Biochemist: What is the target?

Structural biologist: It is an HTH IS408-type domain-containing protein from Enterobacterales, possibly just one domain of it. The site is mostly helical and mixes aromatic, polar and positively charged side chains.

Biochemist: The target sequence is MEISMSKKRKARSSMETCFKILQLKFDQKLTNRCIALTLKISASTVFEVLSRFKATSLPWPLPEAISHAALEKRIFPAKSASASELVMPDLLHFDTEMRKPGVTQQLLWMEYKAQTGELAMGYSHFCRCYREWKTG

The starting design, an 88-residue minibinder, is SAELEEIEDNAELLMEVVMDPSKSEDDAVDRLVMILNMLDSPEQVDIFEKLQTKKLEEAEKEGKGAVKKMMKKQLKKQSELLKKRLAQ

How do they meet?

Structural biologist: Binder helix 1 runs past target Lys25, Arg33 and Phe47. Helix 2 spans target Phe47, Trp109 and Tyr123, and helix 4 reaches target Gln106. All structures and outcomes here are predictions from models, untested by experiment.

Biochemist: What happens with binder Ile35 to Phe, Asn37 to Glu and Arg85 to Leu?

Structural biologist: The variant badly underperforms its parent, the best design so far, in silico. In the parent, these residues touch target Phe47, Lys54/Met110 and Gly102/Thr104, respectively. No reliable pose emerges, so the cause is unresolved.

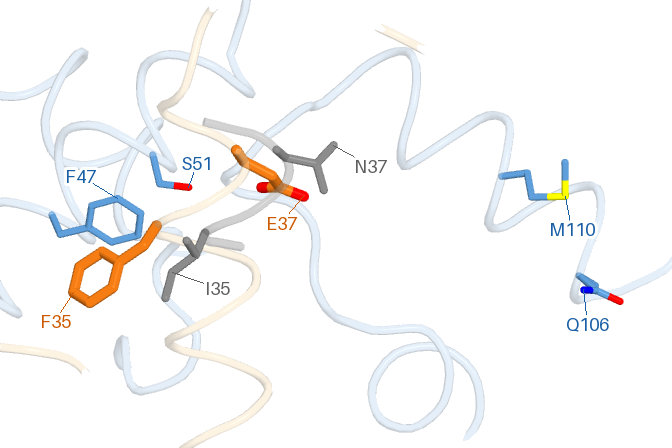
Binder Asn37 to Glu and Ile35 to Phe near target Phe47 and Met110, with old side chains gray, new ones orange and target residues blue. Only one of the repeated predictions is pictured each time, with dashes for its possible hydrogen bonds; a bond that most other predictions lack is treated as absent in the text.

Biochemist: And Leu13 to Tyr, Asp30 to Ile and Val33 to Tyr?

Structural biologist: They are expected to hurt greatly, and the binder cannot be placed confidently. Leu13 normally rests against target Phe47, and Asp30 and Val33 against target Trp109, where larger side chains might not fit.

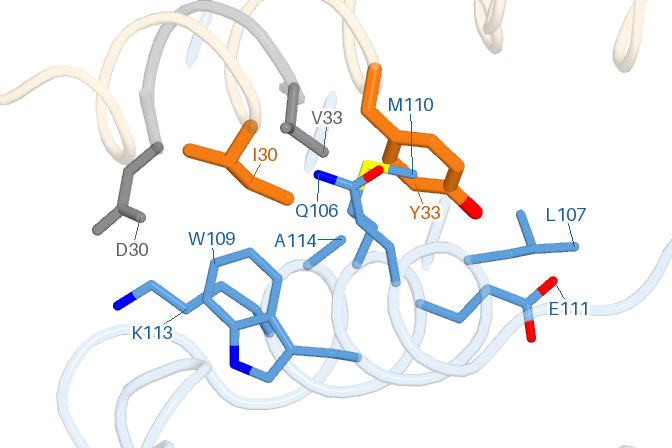
Val33 to Tyr and Asp30 to Ile near target Gln106, Trp109 and Met110.

Biochemist: What about Val33 to Gln, Ile35 to Val and Met38 to Thr?

Structural biologist: Predicted affinity is about unchanged, so the parent stays. The binder shifts, and position 33 lets go of the target. Val35 and Thr38 still touch target Phe47, while binder Asp9 gains target Arg33, perhaps compensating.

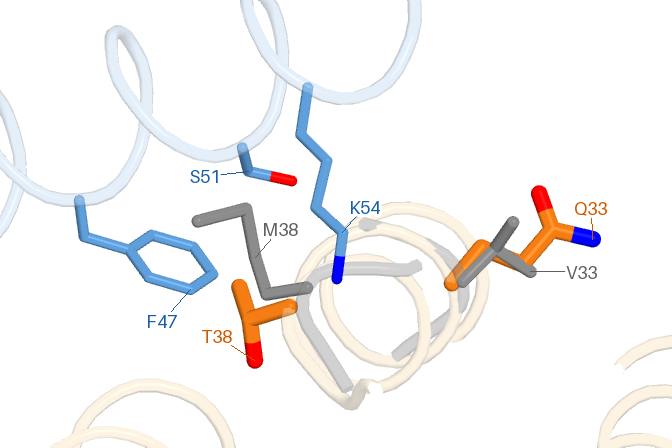
Met38 to Thr and Val33 to Gln, with target Phe47, Ser51 and Lys54 and the old binder overlaid on the new pose.

Biochemist: Leu13 to Phe with Met34 to Thr?

Structural biologist: Expect a sharp reduction in affinity. Both original side chains lie against target Phe47, so changing them together may disturb that packing, but there is no dependable pose to check.

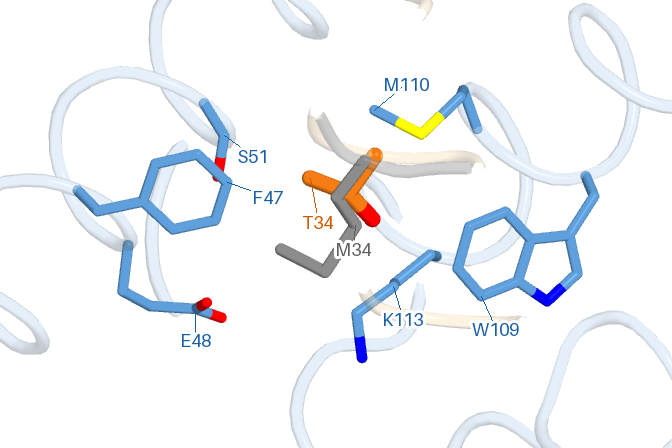
Met34 to Thr near target Phe47, Trp109 and Met110.

Biochemist: How do Ser24 to Thr and Leu82 to Ala fare?

Structural biologist: They roughly match the parent in silico and are not kept. Loop position 24 stays clear of the target, and position 82 only grazes target Gln106 with either side chain.

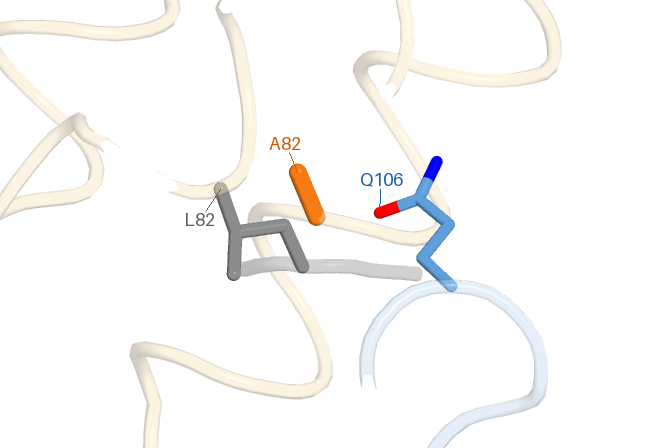
Leu82 to Ala beside target Gln106.

Biochemist: Take Asn10 to Thr, Asp26 to Leu and Gln78 to Ser.

Structural biologist: That variant underperforms in silico, and its pose moves. Thr10 keeps target Phe47, while Leu26 trades a hydrogen bond with target Ser124 for packing on target Tyr123. Gln78's hydrogen bonds to target Gln106 and Tyr123 vanish, plausibly because serine is too short.

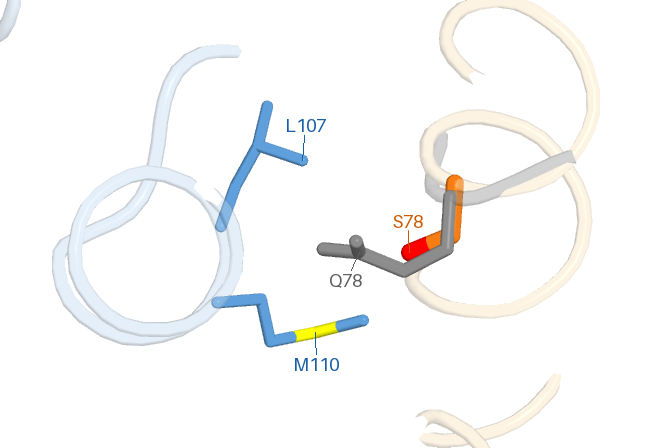
Gln78 to Ser, with target Leu107 and Met110 and the old binder overlaid on the new pose.

Biochemist: And Asp30 to Ile with Leu82 to Asn?

Structural biologist: These are expected to hurt. Isoleucine's side chain cannot supply a hydrogen bond like Asp30's to the backbone of target Tyr123. The binder shifts, neither new residue holds a contact, and binder Val33 leaves target Gln106 and Trp109.

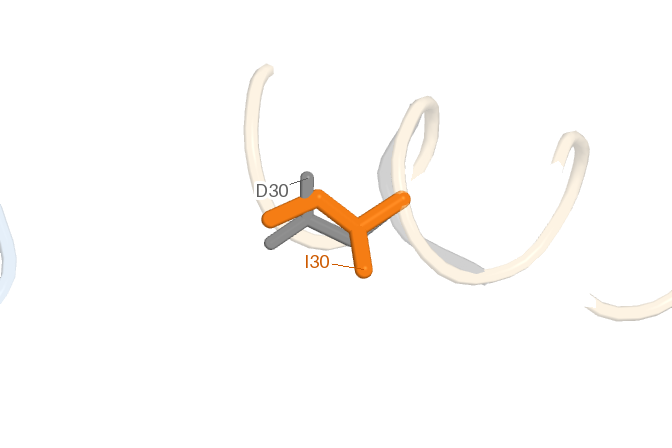
Asp30 to Ile, with the old binder overlaid on the new pose and no target residue close enough to draw.

Biochemist: What of Glu6 to Asp and Asp9 to Leu, in helix 1?

Structural biologist: They are expected to enhance affinity greatly, and this becomes the parent. Asp6 keeps the salt bridge to target Lys25 and the hydrogen bond to target Asn32's backbone, and now packs against target Thr31 and Asn32. Where Asp9 only brushed target Arg33, Leu9 nestles against target Asn32, Arg33 and Ala43. Binder Glu5 gains a hydrogen bond to target Thr31, and binder Glu12 a salt bridge to target Arg33. A shorter acid and a hydrophobic neighbour may seat the helix more snugly, though their shares cannot be separated.

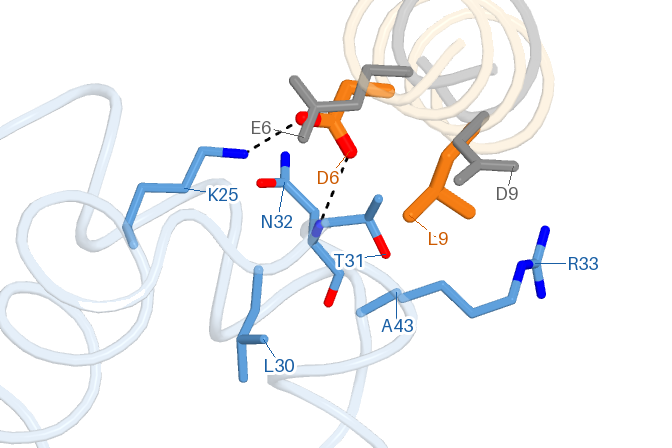
Glu6 to Asp and Asp9 to Leu near target Lys25, Thr31, Asn32, Arg33 and Ala43.

Biochemist: Then Met34 to Asp, Leu81 to Gln and Leu82 to Ala?

Structural biologist: This variant outperforms the parent in silico, and all three replacements carry forward. Leu81 hardly reached target Gln106, whereas Gln81 hydrogen-bonds to its backbone and packs on target Thor104's loop position. Asp34 keeps target Phe47 but gives up target Trp109, Met110 and Lys113. Ala82 remains marginal, and binder Asp30 switches its hydrogen bonding to target Ser124. The new polar contacts may explain the gain, but no replacement is isolated.

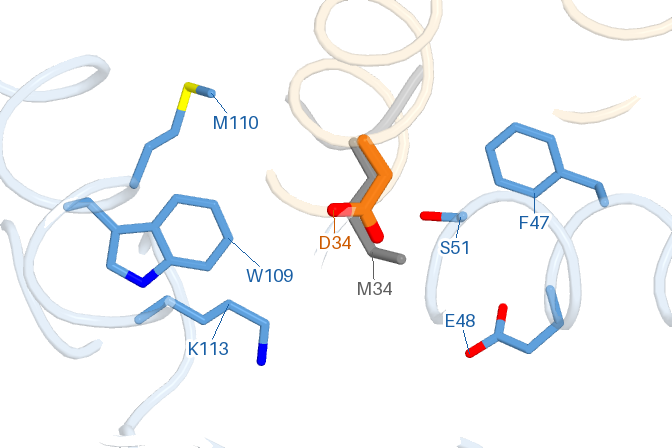
Met34 to Asp near target Phe47, Trp109, Met110 and Lys113.

Biochemist: What do Asn10 to Tyr, Leu51 to Tyr and Lys55 to Gln do?

Structural biologist: Little change in affinity is expected, so the parent stands. Tyr10 lies against target Phe47 as asparagine did, and binder positions 51 and 55, in helix 3, stay off the interface.

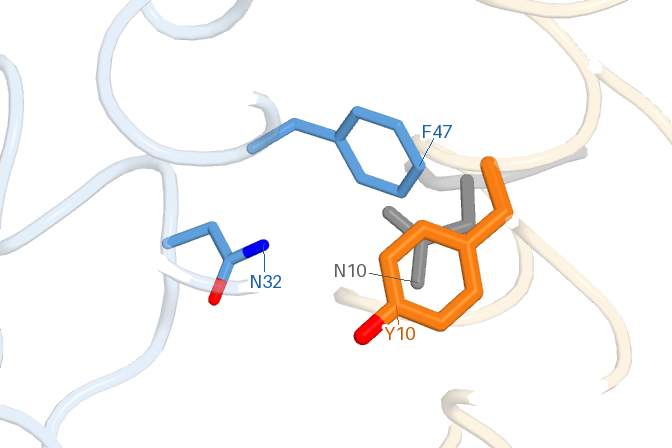
Asn10 to Tyr near target Asn32 and Phe47.

Biochemist: Asn10 to Arg with Asp30 to Glu?

Structural biologist: In silico, the pair underperforms severely, with no trustworthy pose. Glutamate may be too long for Asp30's hydrogen bonds to target Ser124, or arginine may be unwelcome beside target Phe47 on this positively charged surface.

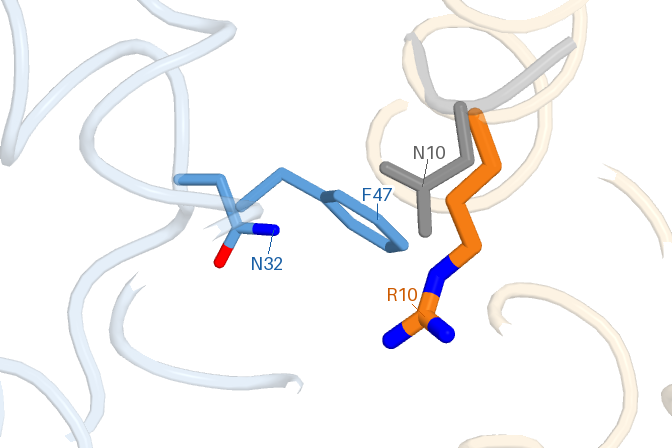
Asn10 to Arg, overlaid on the parent's pose, near target Asn32 and Phe47.

Biochemist: Consider Leu9 to Tyr, Val29 to His and Gln78 to Ser.

Structural biologist: Reduced affinity is expected. Tyr9 retains leucine's partners, but His29 loses valine's packing on target Tyr123, and Ser78 again loses its hold on the target. That suggests the trouble lies around target Tyr123.

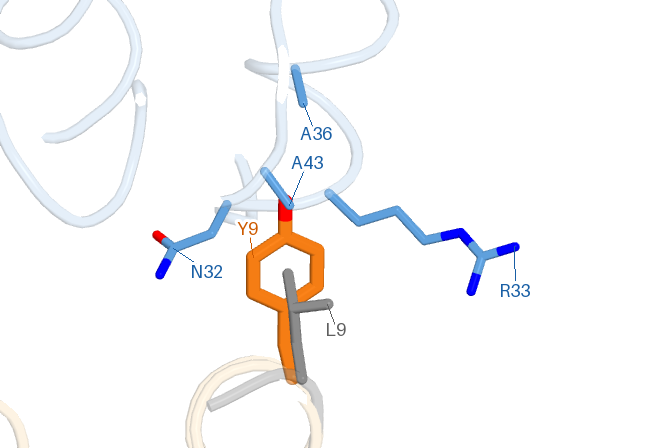
Leu9 to Tyr near target Asn32, Arg33 and Ala43.

Biochemist: How about Glu5 to Ala, Val33 to Ala and Gln81 to Ile?

Structural biologist: They are expected to hurt considerably, and the pose is uncertain. The new side chains cannot hydrogen-bond to target Thr31 or Gln106 as Glu5 and Gln81 do, and Ala33 offers target Trp109 less surface. Any of these might matter.

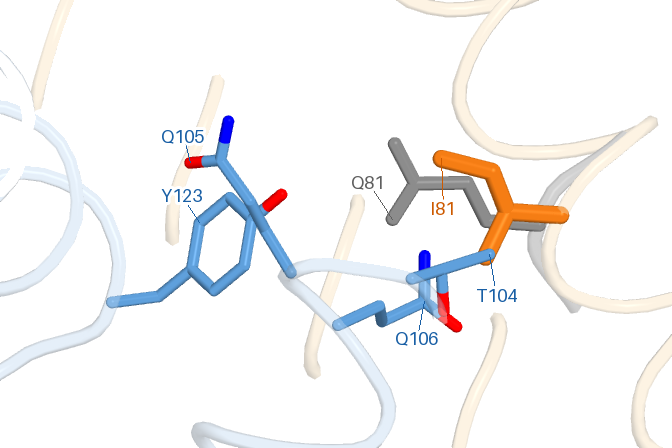
Gln81 to Ile, overlaid on the parent's pose, near target Thr104, Gln106 and Tyr123.

Biochemist: And Asp6 to Met with Gln78 to Asn?

Structural biologist: This variant underperforms by a wide margin in silico and finds no convincing pose. Methionine cannot form the salt bridge to target Lys25, and asparagine's shorter amide may fall short of target Gln106 and Tyr123.

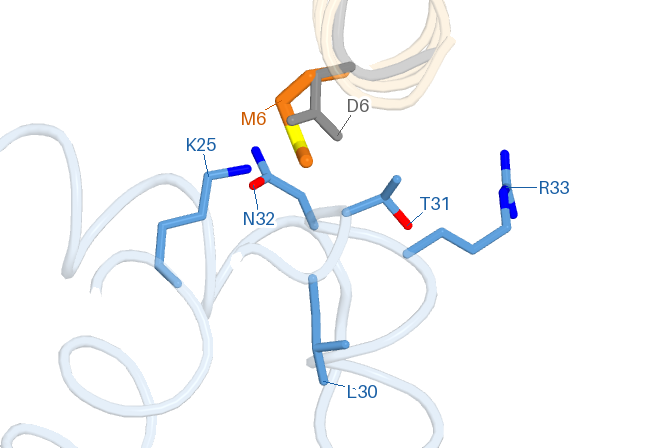
Asp6 to Met, overlaid on the parent's pose, near target Lys25, Thr31 and Asn32.

Biochemist: What comes of Glu12 to Tyr, Gln78 to Tyr and Arg85 to Ile?

Structural biologist: A large drop in affinity is expected. Tyr12 forfeits the salt bridge to target Arg33. Tyr78 packs on target Gln106 and Tyr123 but keeps only its backbone hydrogen bond. Ile85 extends from target Met110 to Gln106 and Leu107, yet the added packing apparently cannot offset the polar losses.

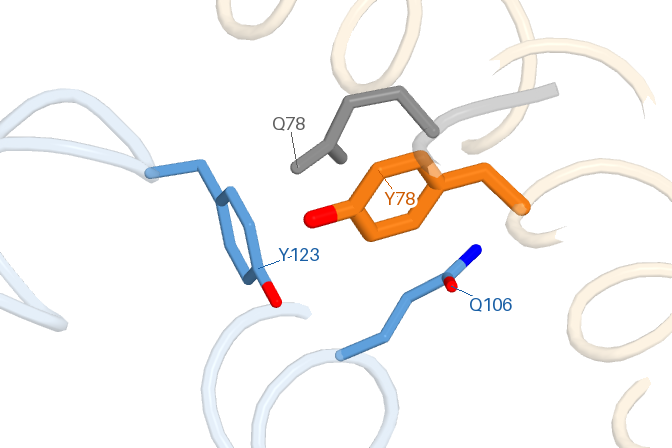
Gln78 to Tyr beside target Gln106 and Tyr123.

Biochemist: Glu5 to Lys, Gln78 to Leu and Gln88 to Phe?

Structural biologist: Together they are expected to hurt badly. Lys5 touches target Thr31 without the hydrogen bond. Leu78 packs on target Tyr123 but lacks glutamine's side-chain hydrogen bonds, and binder Gln81 loses target Gln106. Terminal position 88, already marginal, makes no lasting contact.

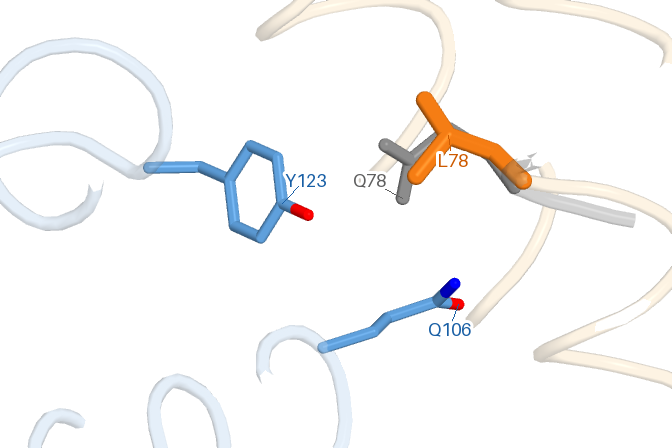
Gln78 to Leu beside target Gln106 and Tyr123.

Biochemist: What about Asp34 to Ala, Ile35 to Lys and Gln78 to Ile?

Structural biologist: The variant underperforms in silico. Ala34 and Lys35 still meet target Phe47, but binder Leu13 and Arg31 slip off it. Ile78 merely skims target Gln106, so lost hydrogen bonds may again contribute.

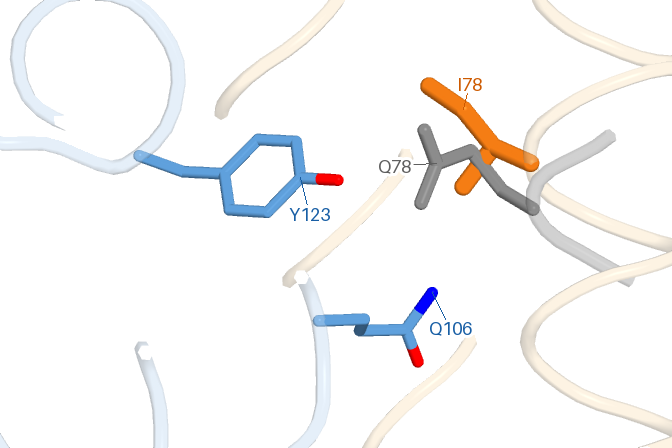
Gln78 to Ile beside target Gln106 and Tyr123.

Biochemist: And Asp6 to Glu with Asp34 to Glu?

Structural biologist: Lengthening both acids is expected to reduce affinity. Each keeps its partners, but binder Glu5 loses target Thr31 and binder Asn10 loses target Phe47. The extra length may nudge helix 1 away, although either replacement could be responsible.

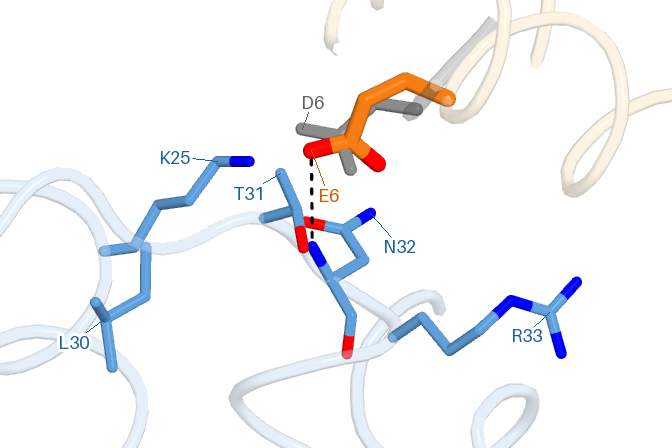
Asp6 to Glu near target Lys25, Thr31 and Asn32.

Biochemist: How does Met38 to Trp with Ala82 to Met do?

Structural biologist: It underperforms heavily in silico. Trp38 keeps target Leu50 and Lys54, exchanging target Ser51 for Phe26 and Phe47. Met82 packs on target Gln106, which binder Val33 loses. These contacts don't explain so large a decline.

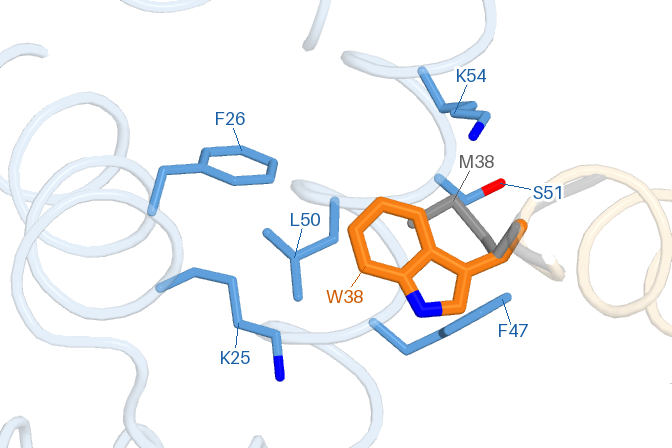
Met38 to Trp near target Phe26, Phe47, Leu50 and Lys54.

Biochemist: Which design is best overall?

Structural biologist: The one carrying Glu6 to Asp, Asp9 to Leu, Met34 to Asp, Leu81 to Gln and Leu82 to Ala. It far outperforms the start in silico, with a confidently predicted interface.

Its sequence is SAELEDIELNAELLMEVVMDPSKSEDDAVDRLVDILNMLDSPEQVDIFEKLQTKKLEEAEKEGKGAVKKMMKKQLKKQSEQAKKRLAQ

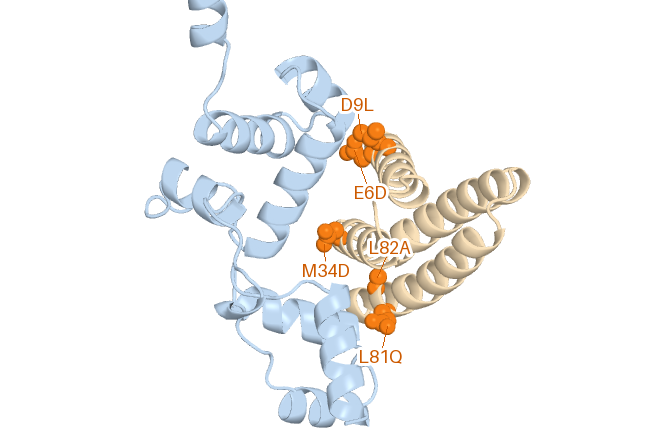
The whole final complex, with the target pale blue, the binder pale orange and side chains that differ from the start as orange spheres.

Biochemist: So what does this target want from a binder?

Structural biologist: In helix 1, the predictions favor a short acid at binder position 6 for target Lys25, leucine at 9 against target Asn32, Arg33 and Ala43, and glutamates at 5 and 12 for target Thr31 and Arg33. In the middle, they favor Asp30 facing target Ser124, with moderately sized hydrophobic residues at binder positions 13, 29, 33, 35 and 38 covering the surface around target Phe47, Leu50, Trp109 and Tyr123. In helix 4, they favor glutamines at 78 and 81, hydrogen-bonding around target Gln106.

They argue against replacing Gln78 or Asp30, lengthening the acids, trading polar contacts for hydrophobic packing, and putting aromatic bulk at binder positions 13, 33, 35 or 38. Every variant combines replacements, so each positional preference remains an inference.